Side-chain substitutions in a nanobody directed at a plasmid stabilization protein

The target was a bacterial plasmid stabilization system protein. Its site combined a largely hydrophobic helical surface, bordered by lysines, with neighbouring strand and loop residues.

Target sequence: MKTEYISSFIKDLGALKGSHYYEKIKTMVFEDIPKLPDIDKVKNLRKLKNNKPYYRIRIGEYRIGVRLNNNTLVFMRVLHRKDIVKQIRFSKNLHTPGPSF

Starting nanobody sequence: QVQLVESGGALVQPGGSLRLSCAASGFTVNEVAIRWYRQAPGKEREWVAYILVMVDYKSYEDSVKGRFTISRDDARNTVYLQMNSLKPEDTAVYYCAKASWRGTRLIVDSWGQGTQVTVSS

Backbone model:
């Protein structure tokens, strides 16, 4: 399965250095998931409500936001569960990113 | 001003080792991918390896896996290519390049001038 990673995802992942989950997430997104034949084989995957191209992957206390675009899985964000207090905001950030700062 | 300066190229015997340096200025290597390319005489420039520096993710072309290793020195804003078990077919000018995000894609936008590696018996 083809995978792509936007700069916000890479920045999110970099901020997790030293976390117990950092190496697990890194291995999953760069090695394990790209080897899968399709998105249906991704473990702990959940489709986001009312957002057909957007999905969430759960790993420990973290959530990975992804978008499926023409058979390419695009890694958008990785956030701690506590920072996703409002799931509607998480979906909006994936679908319509906030204005540039 | 964005600059990439390669160094460390030399003449070596088959089986020898070299370490190439890619010193970057005008940007922080942590915010981009650094890619190594090589160009042998009469051939097109080809990809060798890259690193996503922020997350220390490394990828290598199949013919160099196990022989070449990327490392970095964040204090010097420098990326290294350690080349072991060198073969005559590794003879080329080696370039480092800066790749930045355009949407979901990494696009090379700056090149170094290159450093010559010659492996001959």
């Amino acid at each position: 399965m083809k995978t792509e990673y936007i700069s916000s995802f890479i920045k999110d992942l970099g901020a997790l250095k030293g976390s117990h989950y950092y190496e697990k997430i890194k291995t999953m997104v760069f090695e394990d998931i790209p080897k899968l034949p399709d998105i249906d084989k991704v473990k702990n995957l959940r489709k986001l409500k009312n957002n057909k191209p957007y999905y969430r992957i759960r790993i420990g206390e973290y959530r990975i936001g992804v978008r499926l675009n023409n058979n390419t899985l695009v890694f958008m964000r990785v956030l701690h569960r506590k920072d996703i207090v409002k799931q509607i905001r998480f979906s909006k950030n994936l679908h319509t990113p906030g204005p540039s700062f | 001003q964005v600059q990439l300066v390669e160094s460390g190229g030399a003449l070596v015997q088959p089986g020898g080792s070299l370490r190439l340096s890619c010193a970057a200025s005008g940007f922080t290597v942590n915010e981009v991918a650094i890619r190594w390319y090589r160009q042998a005489p009469g051939k097109e420039r080809e990809w060798v390896a890259y690193i996503l520096v922020m997350v220390d993710y490394k990828s290598y072309e199949d013919s160099v896996k196990g022989r070449f290793t990327i490392s970095r020195d964040d204090a010097r804003n420098t990326v290294y290519l350690q080349m072991n078990s060198l073969k005559p077919e590794d003879t080329a000018v080696y370039y480092c390049a800066k790749a930045s995000w355009r949407g979901t894609r990494l696009i090379v936008d700056s090149w170094g001038q290159g450093t010559q590696v010659t492996v001959s018996s």

All structures and changes in binding were computed, and none was measured. Residues are numbered sequentially along each chain, without an antibody numbering scheme. Each trial was compared with the parent sequence, the best design up to that point, and substitutions were carried forward only where stated.

The first trial, W101G, removed a CDR3 side chain that lay against target Ile6, Ser7 and Ile10. The variant's predicted affinity fell sharply, and no reliable bound arrangement emerged. Glycine presumably left this patch uncovered and may also have loosened the loop.

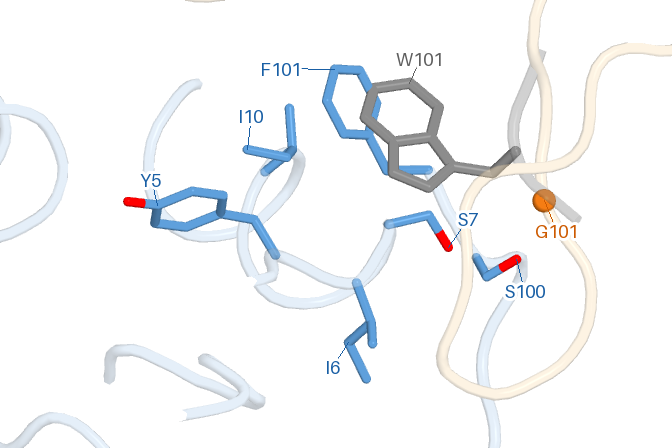
W101G is shown near target Ile6, Ser7 and Ile10, with the old side chain gray, the new one orange and target residues blue. These views use one predicted model apiece and draw its polar contacts as dashes; the text goes by what most predictions agree on, which may be fewer bonds.

T104V altered a CDR3 threonine that hydrogen-bonded to target Glu4 and touched Ile6 and Val74. The substitution was expected to weaken the complex, and the binder's placement became uncertain. Valine resembles threonine in shape but has no hydroxyl, which suggested that the bond to Glu4 mattered.

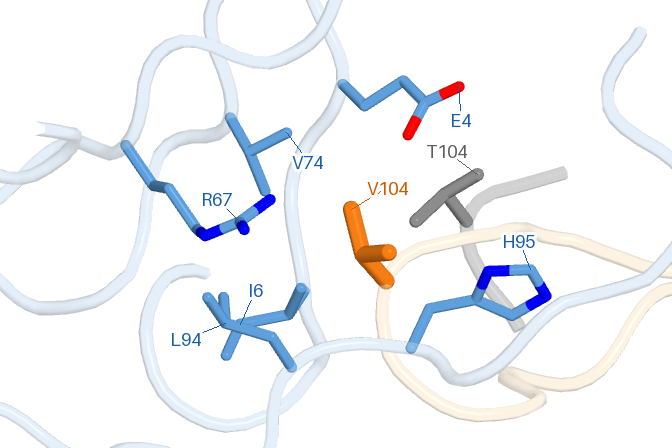
T104V is shown near target Glu4, Ile6 and Val74.

In CDR2, V55A shortened a valine that sat among target Ile10, Leu13 and Phe30 while its backbone hydrogen-bonded to Tyr22 and Lys26. The variant was modelled as a severely compromised binder with no well-defined position on the target. Alanine was probably too small to fill this hydrophobic space.

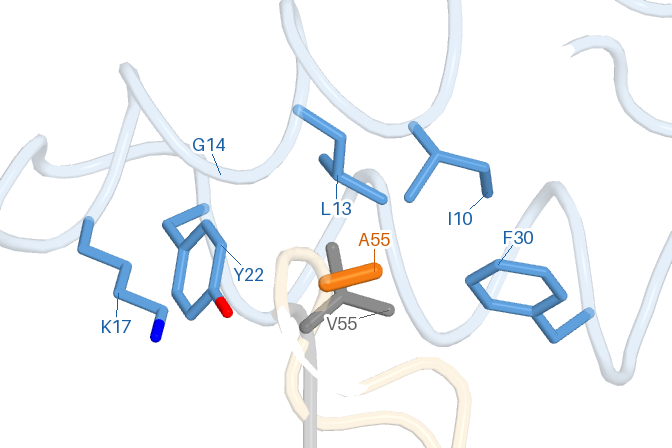
V55A is shown among target Ile10, Leu13, Tyr22 and Phe30.

T104S removed the methyl group from the threonine that contacted target Glu4, Ile6 and Val74. With this substitution, predicted engagement was enhanced, and the variant became the parent sequence. Binder Ser104 kept the hydrogen bond and rested against Glu4, giving up the contacts with Ile6 and Val74. The smaller side chain may have let the hydroxyl approach the carboxylate more comfortably.

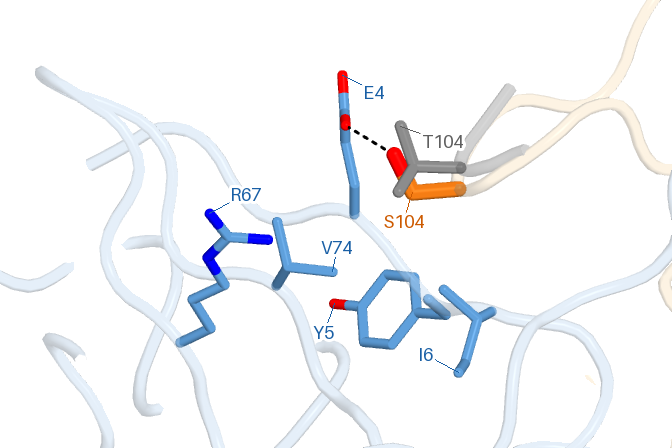
T104S is shown beside target Glu4, Ile6 and Val74.

S104A then took away the hydroxyl through which that serine bonded to target Glu4. This form was predicted to grip the target less tightly. Alanine still touched Glu4 but made no hydrogen bond, which, like the valine result, pointed to the hydroxyl as the useful feature.

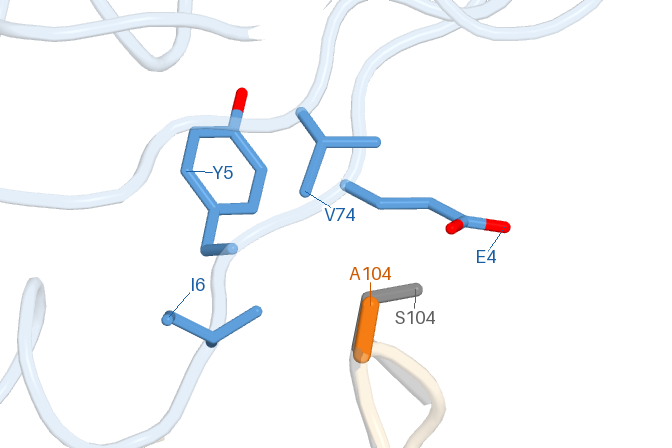
S104A is shown beside target Glu4, Tyr5 and Ile6.

W101N put a small amide in place of the tryptophan, which in this parent sequence covered target Tyr5, Ile6, Ser7 and Ile10. Computed affinity decreased greatly, and the complex could not be modelled with confidence. As with glycine, the likely cause was the loss of a broad nonpolar surface against the isoleucines.

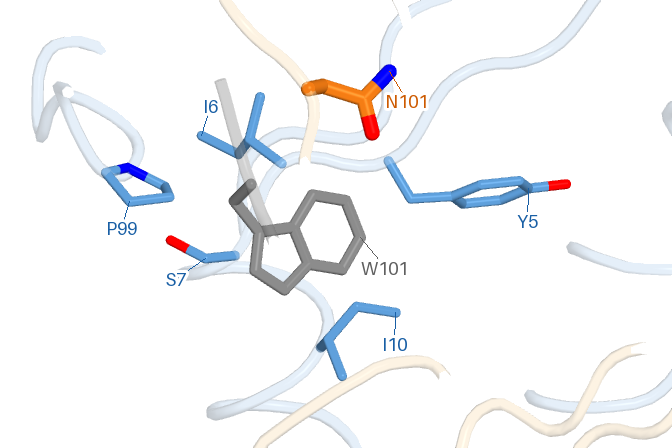
W101N is overlaid on the earlier design's pose, near target Tyr5, Ile6, Ser7 and Ile10.

The next trial combined V55N and W101V. The valine had touched target Leu13 and Phe30, with backbone bonds to Tyr22 and Lys26, while the tryptophan had covered Tyr5 through Ser7 and Ile10. The pair was expected to weaken the complex greatly, and no dependable contacts could be assigned. Added polarity at binder position 55 and lost bulk at 101 were both plausible causes, but could not be separated.

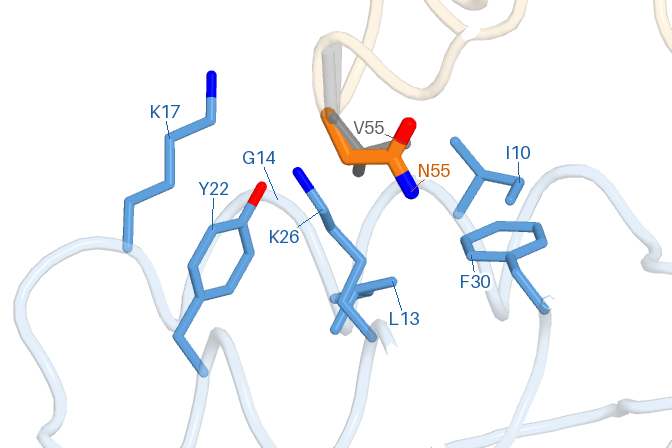
V55N is overlaid on the earlier design's pose, among target Leu13, Tyr22, Lys26 and Phe30.

Y57E exchanged a CDR2 tyrosine that leaned on target Phe30 for an acidic residue. The variant behaved computationally as a much poorer binder, without a settled binding mode. A carboxylate would be a poor partner for the phenyl ring and might also have been repelled by nearby target Glu31.

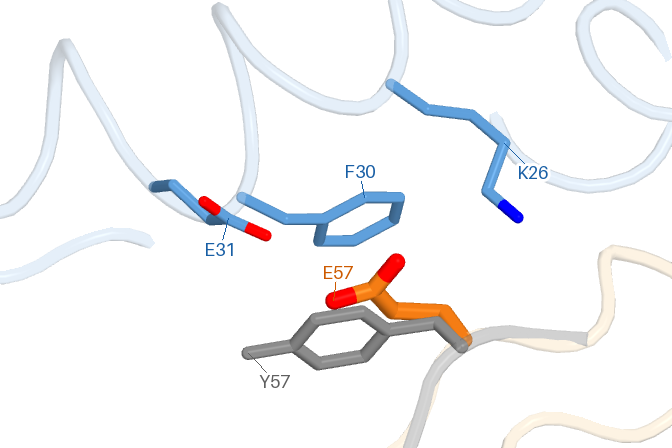
Y57E is shown near target Lys26, Phe30 and Glu31.

D56S and S104G were introduced together. The backbone of binder Asp56 had hydrogen-bonded to target Lys26, and binder Ser104 had bonded to target Glu4. With both substitutions, predicted engagement was severely impaired and the bound geometry was unclear. Losing the hydroxyl at 104 probably contributed, although added loop flexibility or removal of the aspartate could also have mattered.

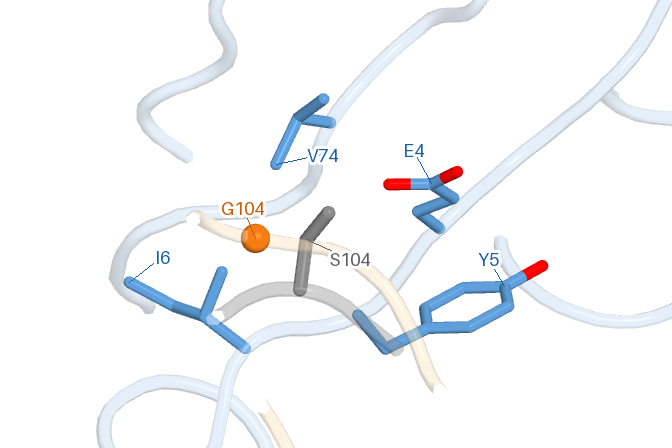
S104G is shown near target Glu4, Ile6 and Val74.

Y57K and R105K replaced the tyrosine against target Phe30 and a CDR3 arginine that formed a salt bridge with target Glu4. This form was predicted to grip more tightly and became the parent sequence. Binder Lys57 still lay against Phe30 and added a salt bridge to target Glu31, while binder Lys105 kept the Glu4 bridge despite approaching the like charge of target Lys2. Binder Leu52 also switched from target Phe30 to Ile10. Lysine's hydrocarbon stem and charged tip seemed suited to a ring beside an acid, but neither substitution could be credited alone.

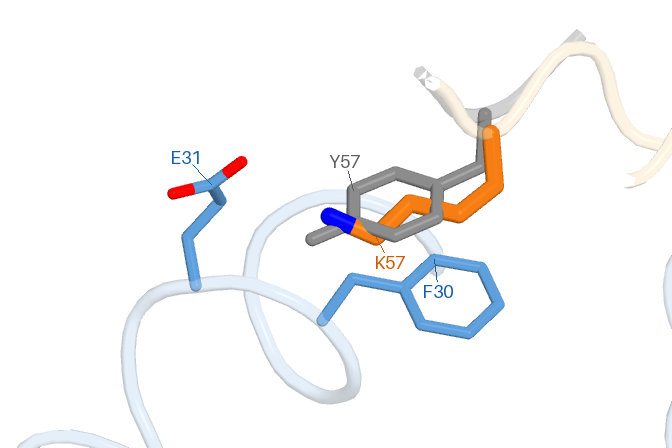
Y57K is shown beside target Phe30 and Glu31.

L52W and K57H placed rings where the leucine had touched target Ile10 and the lysine had met Phe30 and Glu31. The variant's predicted affinity decreased. The new tryptophan spread over target Tyr5, Ile6, Ser7 and Ile10, and the histidine touched Tyr5 and Phe30 without a salt bridge. The binder shifted, and its Val55 and Asp56 lost their backbone bonds to target Tyr22 and Lys26, respectively. The added bulk may have gained surface contact at the cost of displacing CDR2.

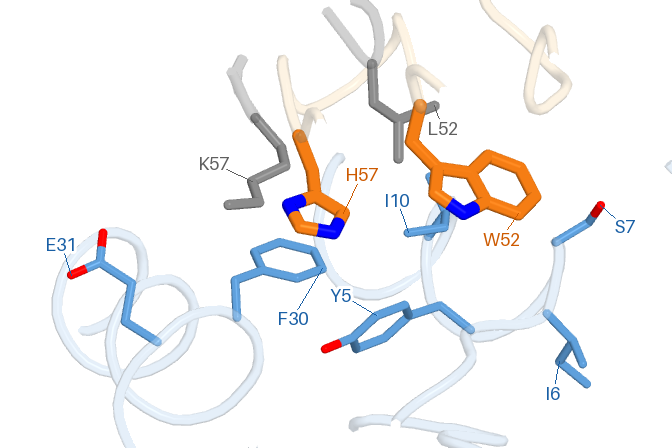
L52W and K57H are shown with target Tyr5, Ile10, Phe30 and Glu31.

M54F changed a CDR2 methionine that lay along target Ile10 and Lys11, with a backbone hydrogen bond to Lys17. It was expected to weaken the complex substantially, and no trustworthy bound structure was obtained. A rigid ring perhaps could not follow the helical surface as the flexible methionine had.

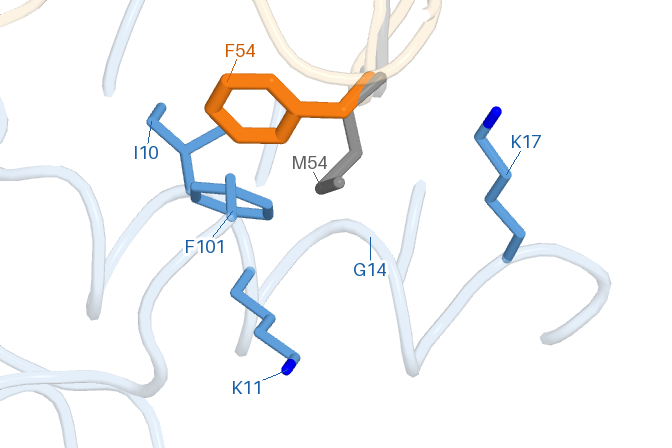
M54F is overlaid on the earlier design's pose, near target Ile10, Lys11, Gly14 and Lys17.

V29I, at a CDR1 position without persistent target contact, was paired with K57Y, at the lysine that met target Phe30 and Glu31. The variant was modelled as roughly equivalent to the parent sequence and was not adopted. Tyrosine kept the Phe30 contact without the salt bridge, and binder Leu52 returned from target Ile10 to Phe30. Unless V29I compensated, the salt bridge apparently offered little advantage over aromatic packing.

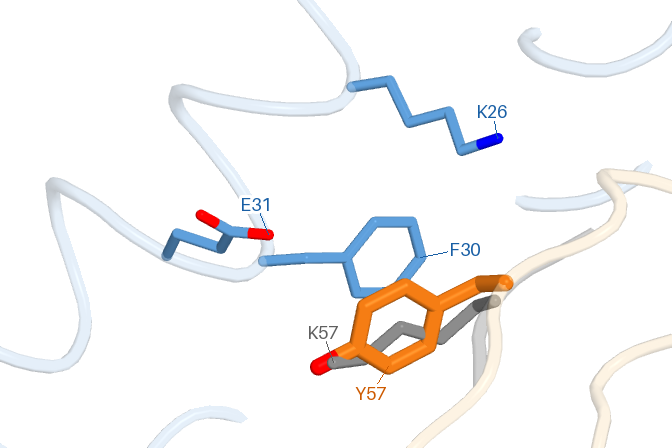
K57Y is shown near target Lys26, Phe30 and Glu31.

L52I moved the branch point of the side chain touching target Ile10. Once the binder took on this substitution, its predicted engagement was enhanced, and the variant became the parent sequence. Isoleucine likewise touched Ile10, and binder Lys105 now also nestled against target Glu4. Branching nearer the backbone may have steadied CDR2, but the contacts did not clearly explain the gain.

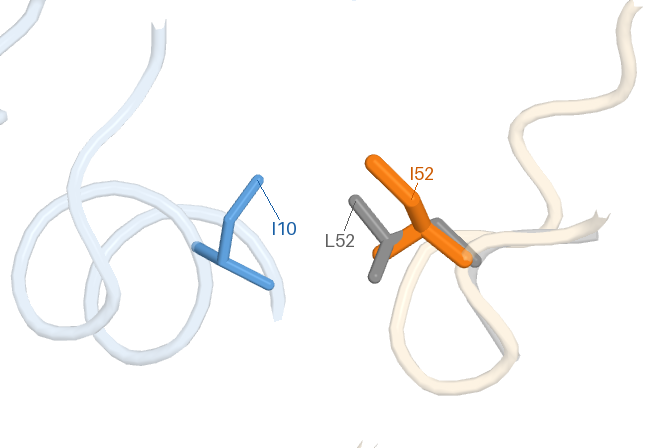
L52I is shown beside target Ile10.

E31M and V55S altered the binder's own Glu31, which had no lasting target contact, and the valine seated among target Ile10, Leu13 and Phe30. This form was predicted to grip far less tightly and could not be placed reliably. A small polar residue at 55 would be expected to suit that space poorly, in line with the other replacements there, although E31M may have shared responsibility.

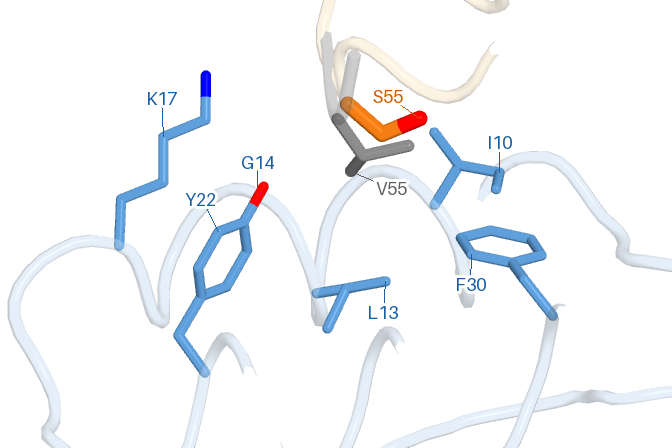
V55S is overlaid on the earlier design's pose, among target Ile10, Leu13 and Phe30.

W101F replaced the tryptophan, which now hydrogen-bonded to the backbone of target Tyr5 as well as covering Ile6, Ser7 and Ile10. The variant's computed affinity decreased. Phenylalanine retained the packing partners but lost the hydrogen bond. Given the larger losses with glycine and asparagine, an aromatic ring seemed to do much of the work, with the indole's size and NH group supplying the rest.

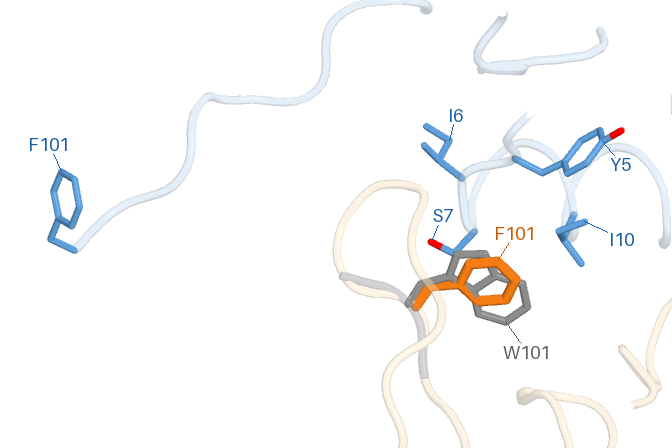
W101F is shown against target Tyr5, Ile6, Ser7 and Ile10.

E31F put an aromatic ring in place of the binder's CDR1 glutamate, which made no consistent contact with the target. The substitution was expected to weaken the complex greatly and left the binding mode unresolved. The contacts did not explain this result, although a changed loop conformation was one possibility.

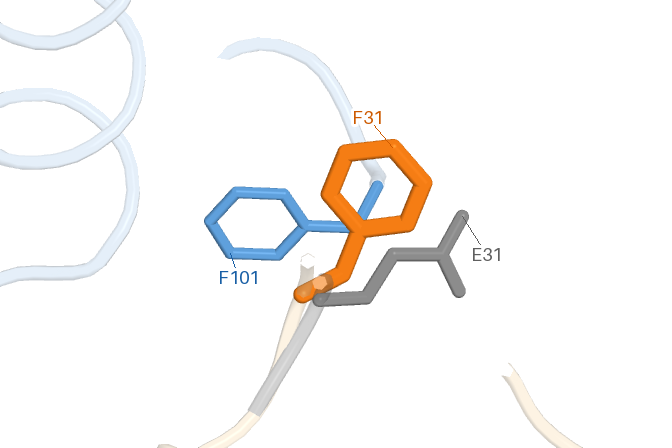
Binder substitution E31F is overlaid on the earlier design's pose, near target Phe101.

The best design overall carried L52I, Y57K, T104S and R105K. It was predicted to bind far better than the starting nanobody, and its interface was modelled with confidence.

Final nanobody sequence: QVQLVESGGALVQPGGSLRLSCAASGFTVNEVAIRWYRQAPGKEREWVAYIIVMVDKKSYEDSVKGRFTISRDDARNTVYLQMNSLKPEDTAVYYCAKASWRGSKLIVDSWGQGTQVTVSS

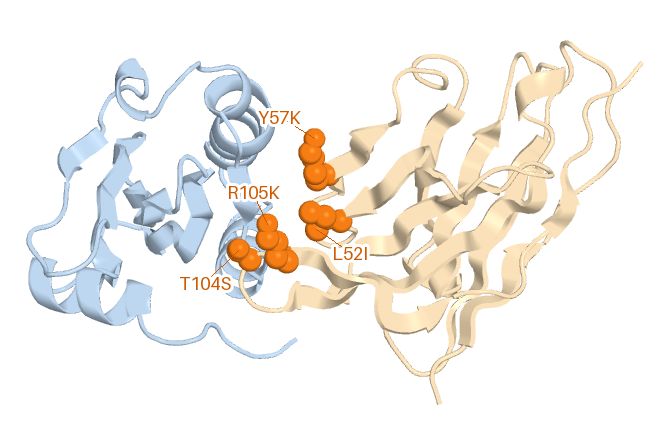
The whole final complex is shown with the target pale blue, the binder pale orange and the side chains that differ from the start as orange spheres.

Taken together, the predictions favoured an interface carried by CDR2 and CDR3. In CDR2, they favoured isoleucine at 52 against target Ile10, flexible methionine at 54 along Ile10, Lys11 and Gly14, and valine at 55 among Ile10, Leu13 and Phe30, with backbone bonds to Lys17, Tyr22 and Lys26 preserved. Binder position 57 accepted lysine or tyrosine against target Phe30, and the salt bridge to target Glu31 did not persist in the final model. In CDR3, they favoured tryptophan at 101 over target Ile6, Ser7 and Ile10, and a small hydroxyl-bearing residue at 104 facing target Glu4, which also paired with a positive side chain at 105. They disfavoured smaller or polar replacements at binder positions 55 and 101, loss of the hydroxyl at 104, glutamate at 57, phenylalanine at 31 or 54, and tryptophan at 52 combined with histidine at 57.